# Side-chain changes in a nanobody modelled against an MmcQ/YjbR family protein

A glutamate projecting from a helix, enfolded by the nanobody's CDR2 loop, was the most distinctive residue of the site on the target, an MmcQ/YjbR family DNA-binding protein from Phenylobacterium. All structures and binding effects described here were computed, not measured.

Target sequence: MTSDEFRALVLSFPDVEEGFNMASVVFKANGKVVARLLSQTEAMLAGMTYDERELLLESRPEVFRITPHYKDYRGVIARLAPLDSDTCRLLLERRWREAAPKSLVKAFDAAKERDRGSPA

Starting nanobody: QVQLQESGGGLVQAGGSLRLSCAASGRTEGMDAFGWFRQAPGKEREFVAAVNWNGESTYNADSVKGRFTISRDNAKNTVSLQMNSLKPEDTAVYYCAALRLNFRRYPLELYWGQGTQVTVSS

Here is the predicted structure of the unmutated complex.
């Protein structure tokens, strides 16, 4: 996916705020980092345990990597080009659900049920 | 609905060897990676080694490089950890883990075994 597609996808989640710090674009929900756009080719996806990251790095090494700078942060770096949009959406949603207030998550789920169950 | 069962733990003298095995059963299709972790009493769980699903790529933690080898056995759904030149600091409960990414609607699934005790006496 492209960096523009990534940005649009992250901002599609309710109450995600875009900012800029530490030389990168940062996306937050409820004051918590959901993701960073590190460059036109790489993003950081927050909300992973170190155990998950260790196996994720081995599962798809062409997509996922880590640097010494992010080693002690609960996240992983993804190369955007080989990252498929469905995988990206699901990982972002998982982190967003963790970060956002429960009432907002419930409202999000209610809206999804209406859209999936729309009468013909 | 994946079950992981470790075997091969036990008591061994320093400098000795052990081979751990992990059998996966249940709905194992679409697994992306397997790994071994360990936890010593009073310490946080730490990564030991990982292998991708097809066995072509492996990675070891620095603390075990050159001593431990993760591999897939010829039998499918089985992962092994060969532990050589064992040291007392390798004493821990060893856990098998399996990762599945973007299978159906679940973006990331991490499964754990029950653990097997490895004790290295000096």
């Amino acid at each position: 996916m492209t960096s523009d597609e990534f940005r649009a996808l992250v901002l599609s989640f309710p109450d995600v705020e875009e900012g800029f710090n530490m030389a990168s674009v940062v996306f937050k929900a409820n004051g918590k980092v959901v993701a960073r756009l590190l460059s036109q080719t790489e993003a950081m996806l927050a909300g992973m345990t170190y155990d998950e990251r260790e196996l994720l790095l081995e599962s798809r090494p062409e997509v996922f990597r880590i640097t010494p700078h992010y080693k002690d942060y609960r996240g992983v770096i993804a190369r955007l080009a080989p990252l498929d949009s469905d995988t990206c959406r699901l990982l972002l949603e998982r982190r967003w659900r963790e970060a956002a207030p429960k009432s907002l998550v419930k409202a999000f789920d209610a809206a999804k049920e209406r859209d999936r169950g729309s009468p013909a | 609905q994946v079950q992981l069962q470790e075997s091969g733990g036990g008591l061994v003298q320093a400098g000795g060897s052990l081979r751990l095995s992990c059998a996966a059963s249940g709905r194992t299709e679409g697994m992306d990676a397997f790994g071994w972790f360990r936890q010593a009493p009073g310490k946080e769980r730490e990564f030991v080694a990982a292998v991708n699903w097809n066995g072509e790529s492996t990675y070891n933690a620095d603390s075990v490089k050159g001593r431990f080898t993760i591999s897939r056995d010829n039998a499918k759904n089985t992962v092994s950890l060969q532990m050589n030149s064992l040291k007392p600091e390798d004493t821990a409960v060893y856990y098998c883990a399996a990762l599945r990414l973007n299978f159906r609607r679940y973006p990331l699934e991490l499964y754990w075994g029950q653990g097997t005790q490895v004790t290295v006496s000096s």

Numbering is sequential along each chain and follows no antibody scheme. Initially, binder Ser57 and the Thr58 backbone hydrogen-bonded to that glutamate, Glu58. CDR3 covered target Leu55, Leu56, Leu90 and Leu91, while framework Arg45 formed a salt bridge with target Asp51. Each variant carried one change to the parent, the best nanobody up to that point.

## 1. L99H

L99H in CDR3 caused a large predicted loss. Leu99 had rested against target Leu55 and Leu56, and the variant could not be placed reliably. A polar ring probably suited this hydrophobic surface poorly.

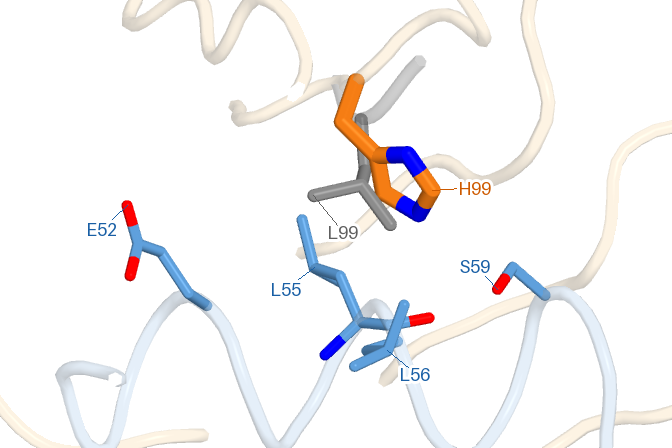
L99H overlaid on the parent's pose near target Leu55 and Leu56, with the old side chain gray, the new one orange and target residues blue. These views use one predicted model apiece and draw its polar contacts as dashes; the discussion ignores those that don't recur across predictions.

## 2. N102L

With N102L, computed binding stayed about level, and the parent was kept. Asn102 in CDR3 had hydrogen-bonded to target Thr87, whereas leucine only grazed Leu90. That bond therefore appeared dispensable.

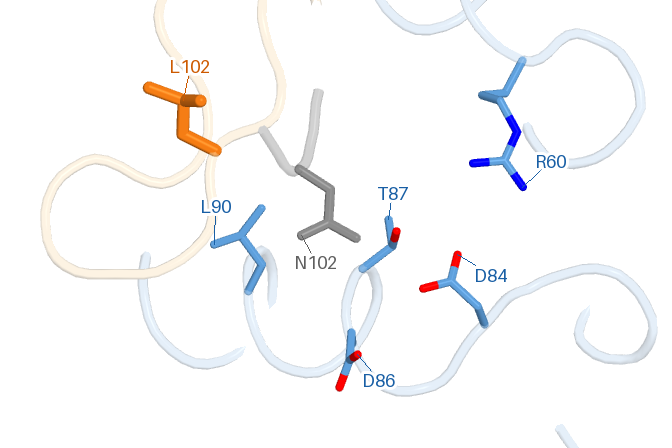
N102L beside target Thr87 and Leu90.

## 3. L99G

Predicted affinity fell sharply with L99G. No dependable binding mode emerged. Glycine has no side chain to cover target Leu55 and Leu56, and it may also have loosened the loop.

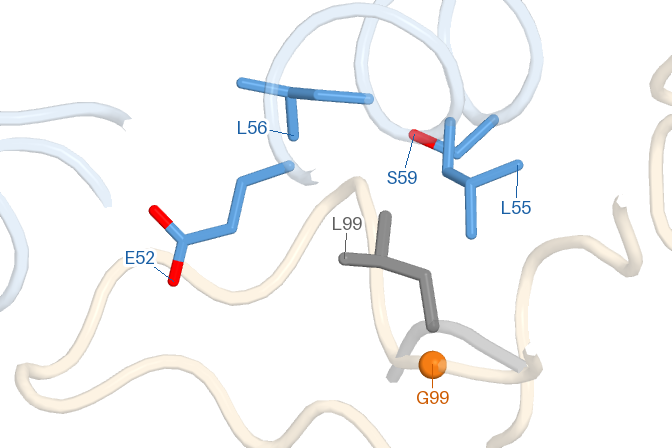
L99G overlaid on the parent's pose near target Leu55 and Leu56.

## 4. L99W

L99W was computed to be strongly unfavorable. The nanobody's placement became uncertain. Although hydrophobic, tryptophan was probably too bulky for the space leucine had occupied against target Leu55 and Leu56.

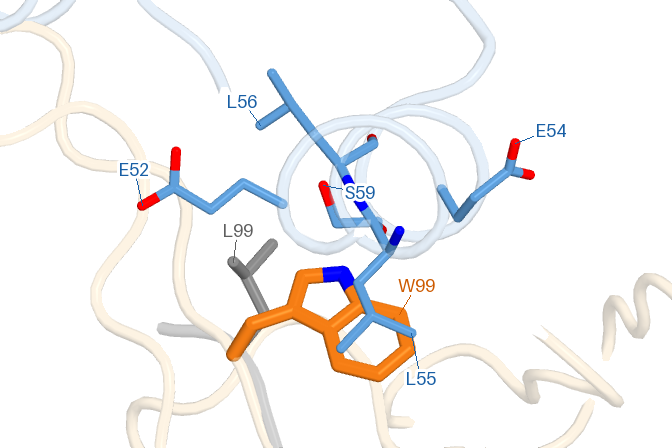
L99W overlaid on the parent's pose near target Glu52, Leu55 and Leu56.

## 5. L99V

Computed binding went down steeply with L99V. Even this conservative change left no reliable complex. Valine is shorter and branches nearer the backbone, suggesting that target Leu55 and Leu56 called for leucine's reach and shape as well as its hydrophobicity.

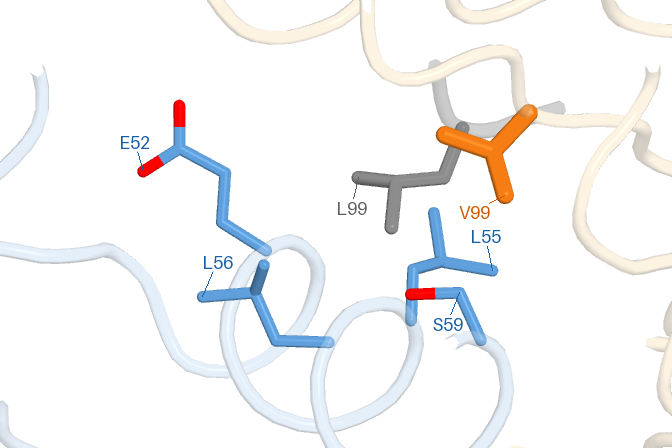
L99V beside target Leu55 and Leu56.

## 6. F103Y

F103Y gave a predicted gain and was carried forward. Neither ring at this CDR3 position made lasting contact with the target, although binder Leu99 now also met target Glu52. The contacts did not clearly explain the benefit of the added hydroxyl.

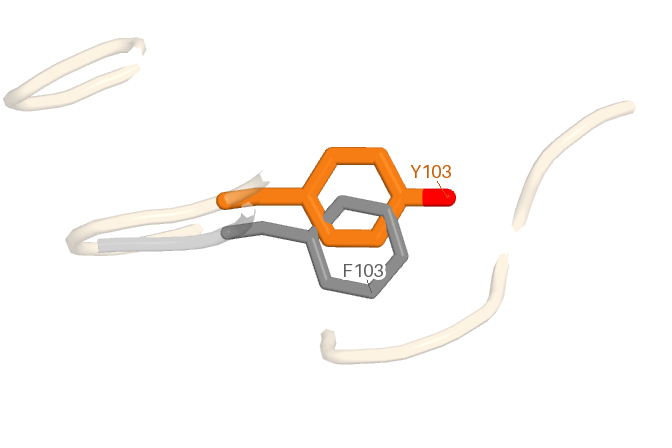
F103Y, with no target residue near enough to be drawn.

## 7. M31V

Predicted affinity fell with M31V in CDR1. Neither residue engaged the target steadily. Elsewhere, binder Leu108 reached target Arg94, while binder Leu99 parted from target Glu52. An indirect effect on loop shape was possible, but the cause remained unclear.

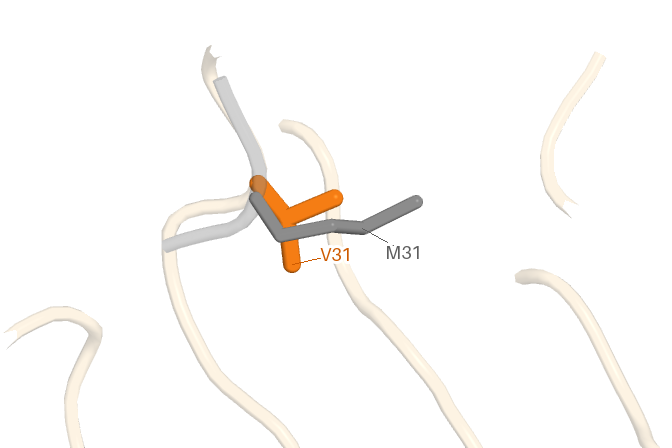
M31V, with no target residue within drawing range.

## 8. N102D

N102D produced a large predicted loss. Aspartate gave up the hydrogen bond to target Thr87 and only brushed Leu90. Other contacts shifted: binder Leu101 lost target Phe64 and Leu91, for example, while binder Tyr103 gained target Leu90. Since leucine had shed the same bond without penalty, repulsion from nearby target Asp84 and Asp86 was the likelier cause.

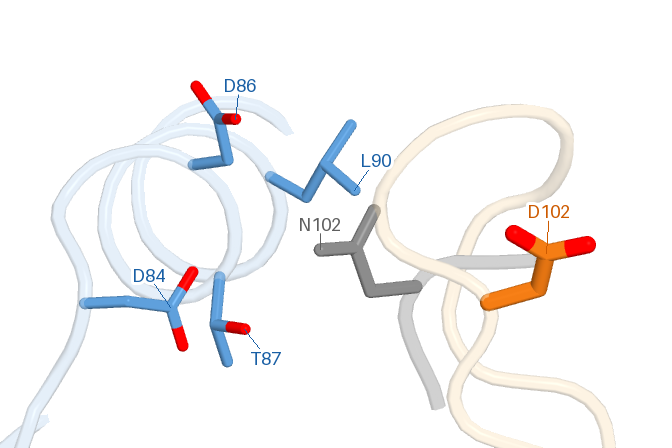
N102D beside target Asp84, Asp86, Thr87 and Leu90.

## 9. A97K

A97K, at the base of CDR3, was computed to be highly unfavorable. Alanine had made only glancing contact with target Leu55, and the lysine variant had no trustworthy pose. There was probably little room for a long, charged side chain.

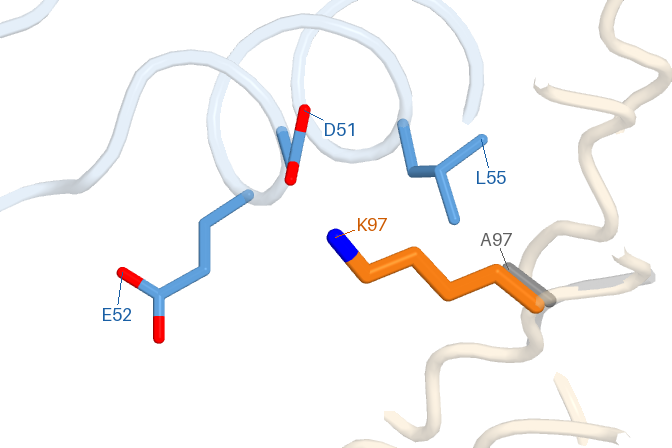
A97K overlaid on the parent's pose near target Asp51, Glu52 and Leu55.

## 10. L101V

L101V sent computed binding far down. Leu101 in CDR3 had nestled among target Leu56, Arg60, Phe64, Thr87 and Leu91, of which valine retained only Leu56. The shorter side chain apparently could not bridge the two helices of the site.

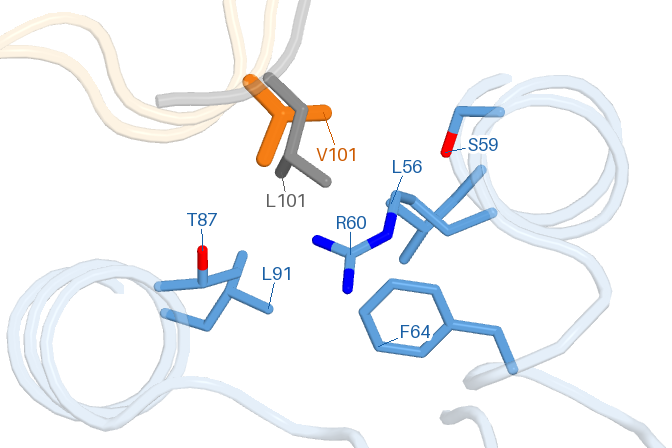
L101V among target Leu56, Arg60, Phe64, Thr87 and Leu91.

## 11. L101R

A large predicted loss followed L101R. The complex could no longer be modelled with confidence. Arginine had ample length, but would presumably have pushed a charge into a largely hydrophobic pocket beside target Arg60.

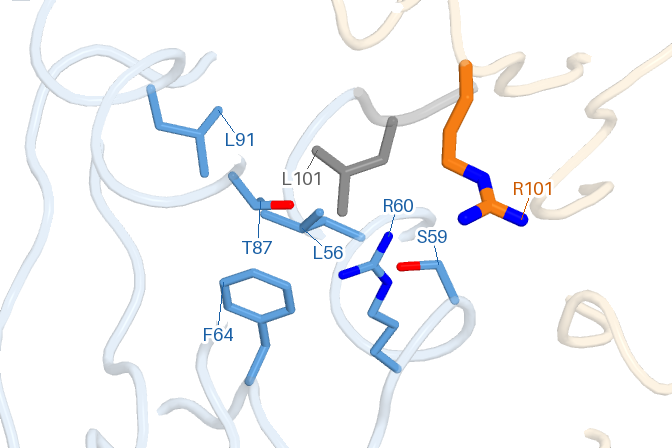
L101R overlaid on the parent's pose near target Leu56, Arg60, Phe64 and Leu91.

## 12. Y59T

Predicted affinity rose with Y59T, which joined F103Y in the parent. The CDR2 tyrosine had merely skimmed target Glu54 and Glu58, whereas threonine hydrogen-bonded to Glu58. A hydroxyl held close to the backbone seemed better placed for this glutamate. Binder Leu108 also gained contact with target Arg94.

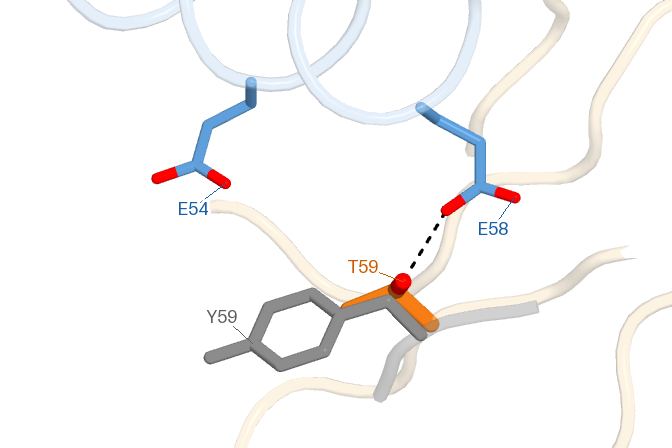
Y59T beside target Glu54 and Glu58.

## 13. N102D

On the parent containing Thr59, N102D was again computed to be strongly unfavorable. The hydrogen bond to target Thr87 vanished, contact with Leu90 became marginal, and binder Leu101 lost target Leu91. The repeat was consistent with an acidic patch repelling the added carboxylate.

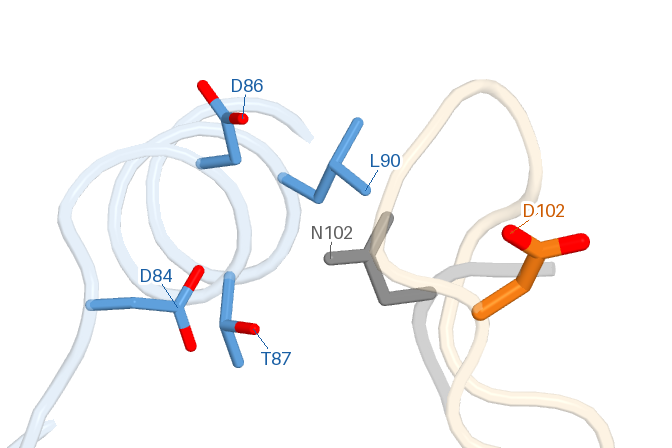
N102D near target Asp84, Asp86, Thr87 and Leu90.

## 14. L99H

Retried on the current parent, L99H lowered predicted affinity drastically. Leucine had lain against target Glu52, Leu55 and Leu56, while histidine again yielded no credible pose. The retained changes evidently could not compensate for disturbing this packing.

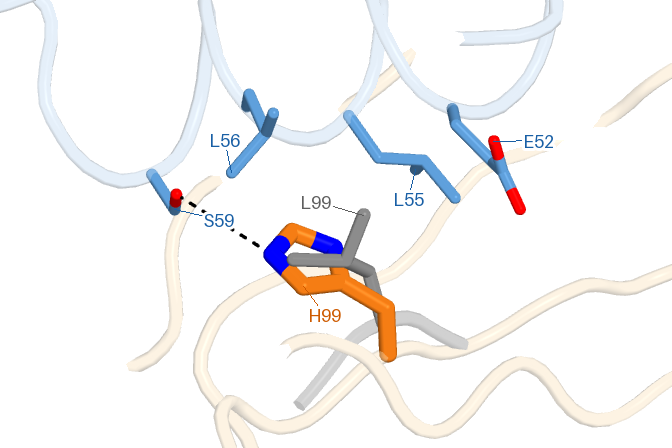
L99H beside target Glu52, Leu55 and Leu56.

## 15. P107R

Computed binding went up with P107R, and this variant became the parent. The CDR3 proline had leaned on target Leu90 and Arg94, yet arginine only grazed Leu90 and formed no salt bridge.

The surrounding interface rearranged. Binder Thr59 added a backbone hydrogen bond to target Glu58, and binder Tyr103 reached target Asp86. Binder Leu101 exchanged target Thr87 and Leu91 for Leu90, while binder Asn102 lost its bond to Thr87. The benefit may thus have been indirect, with removal of the rigid proline letting the loop resettle.

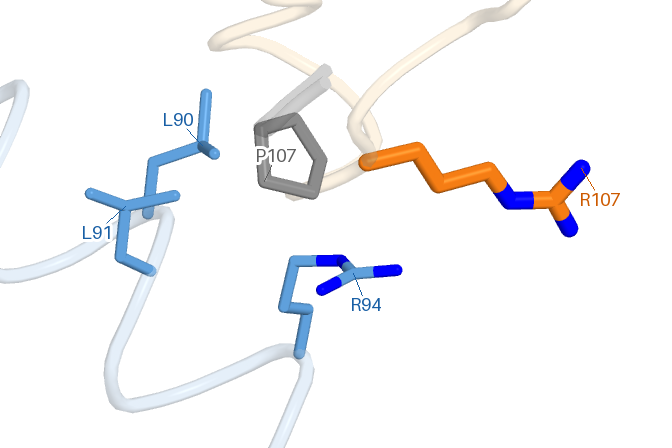
P107R beside target Leu90, Leu91 and Arg94.

## 16. Y103W

Y103W brought a predicted loss. In the parent, Tyr103 now lay against target Asp86, Thr87 and Leu90 and hydrogen-bonded to Thr87. Tryptophan still touched Asp86 and Thr87 but lost both the bond and Leu90, suggesting that the smaller, hydroxyl-bearing ring fitted better.

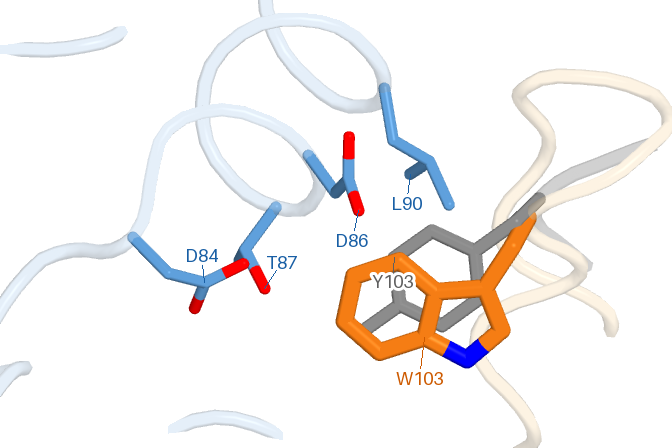
Y103W beside target Asp86, Thr87 and Leu90.

## The final design and what the predictions favored

The best design combined F103Y, Y59T and P107R. Its predicted binding was far better than that of the starting nanobody, and its interface was modelled with confidence.

Final nanobody: QVQLQESGGGLVQAGGSLRLSCAASGRTEGMDAFGWFRQAPGKEREFVAAVNWNGESTTNADSVKGRFTISRDNAKNTVSLQMNSLKPEDTAVYYCAALRLNYRRYRLELYWGQGTQVTVSS

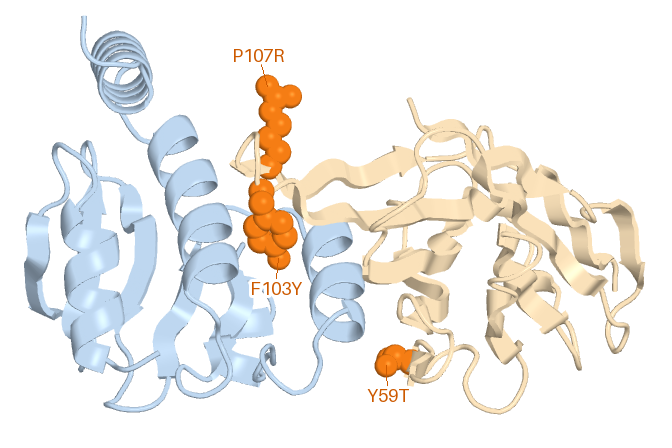
The final complex, with the target pale blue, the binder pale orange and the side chains changed by Y59T, F103Y and P107R as orange spheres.

At the center of the interface, the predictions favored leucine at binder positions 99 and 101, covering target Leu55, Leu56 and Leu90. Binder Leu108 extended this hydrophobic layer to target Leu91, and binder Tyr106 lay along target Arg89, Leu90 and Glu93, though neither was varied.

Around that core, the models favored well-placed hydroxyls: a short threonine at binder position 59, joining Ser57 and Thr58 at target Glu58, and tyrosine at binder position 103, facing target Thr87. Arginine was preferred to proline at binder position 107, probably indirectly. The salt bridge from binder Arg45 to target Asp51 persisted but was not tested.

In the binder, the predictions argued against shortening or enlarging Leu99 or making it polar, shortening or charging Leu101, and placing lysine at 97, valine at 31 or tryptophan at 103. Position 102 tolerated neutral asparagine or leucine, but a negative charge there, near target Asp84 and Asp86, was strongly disfavored.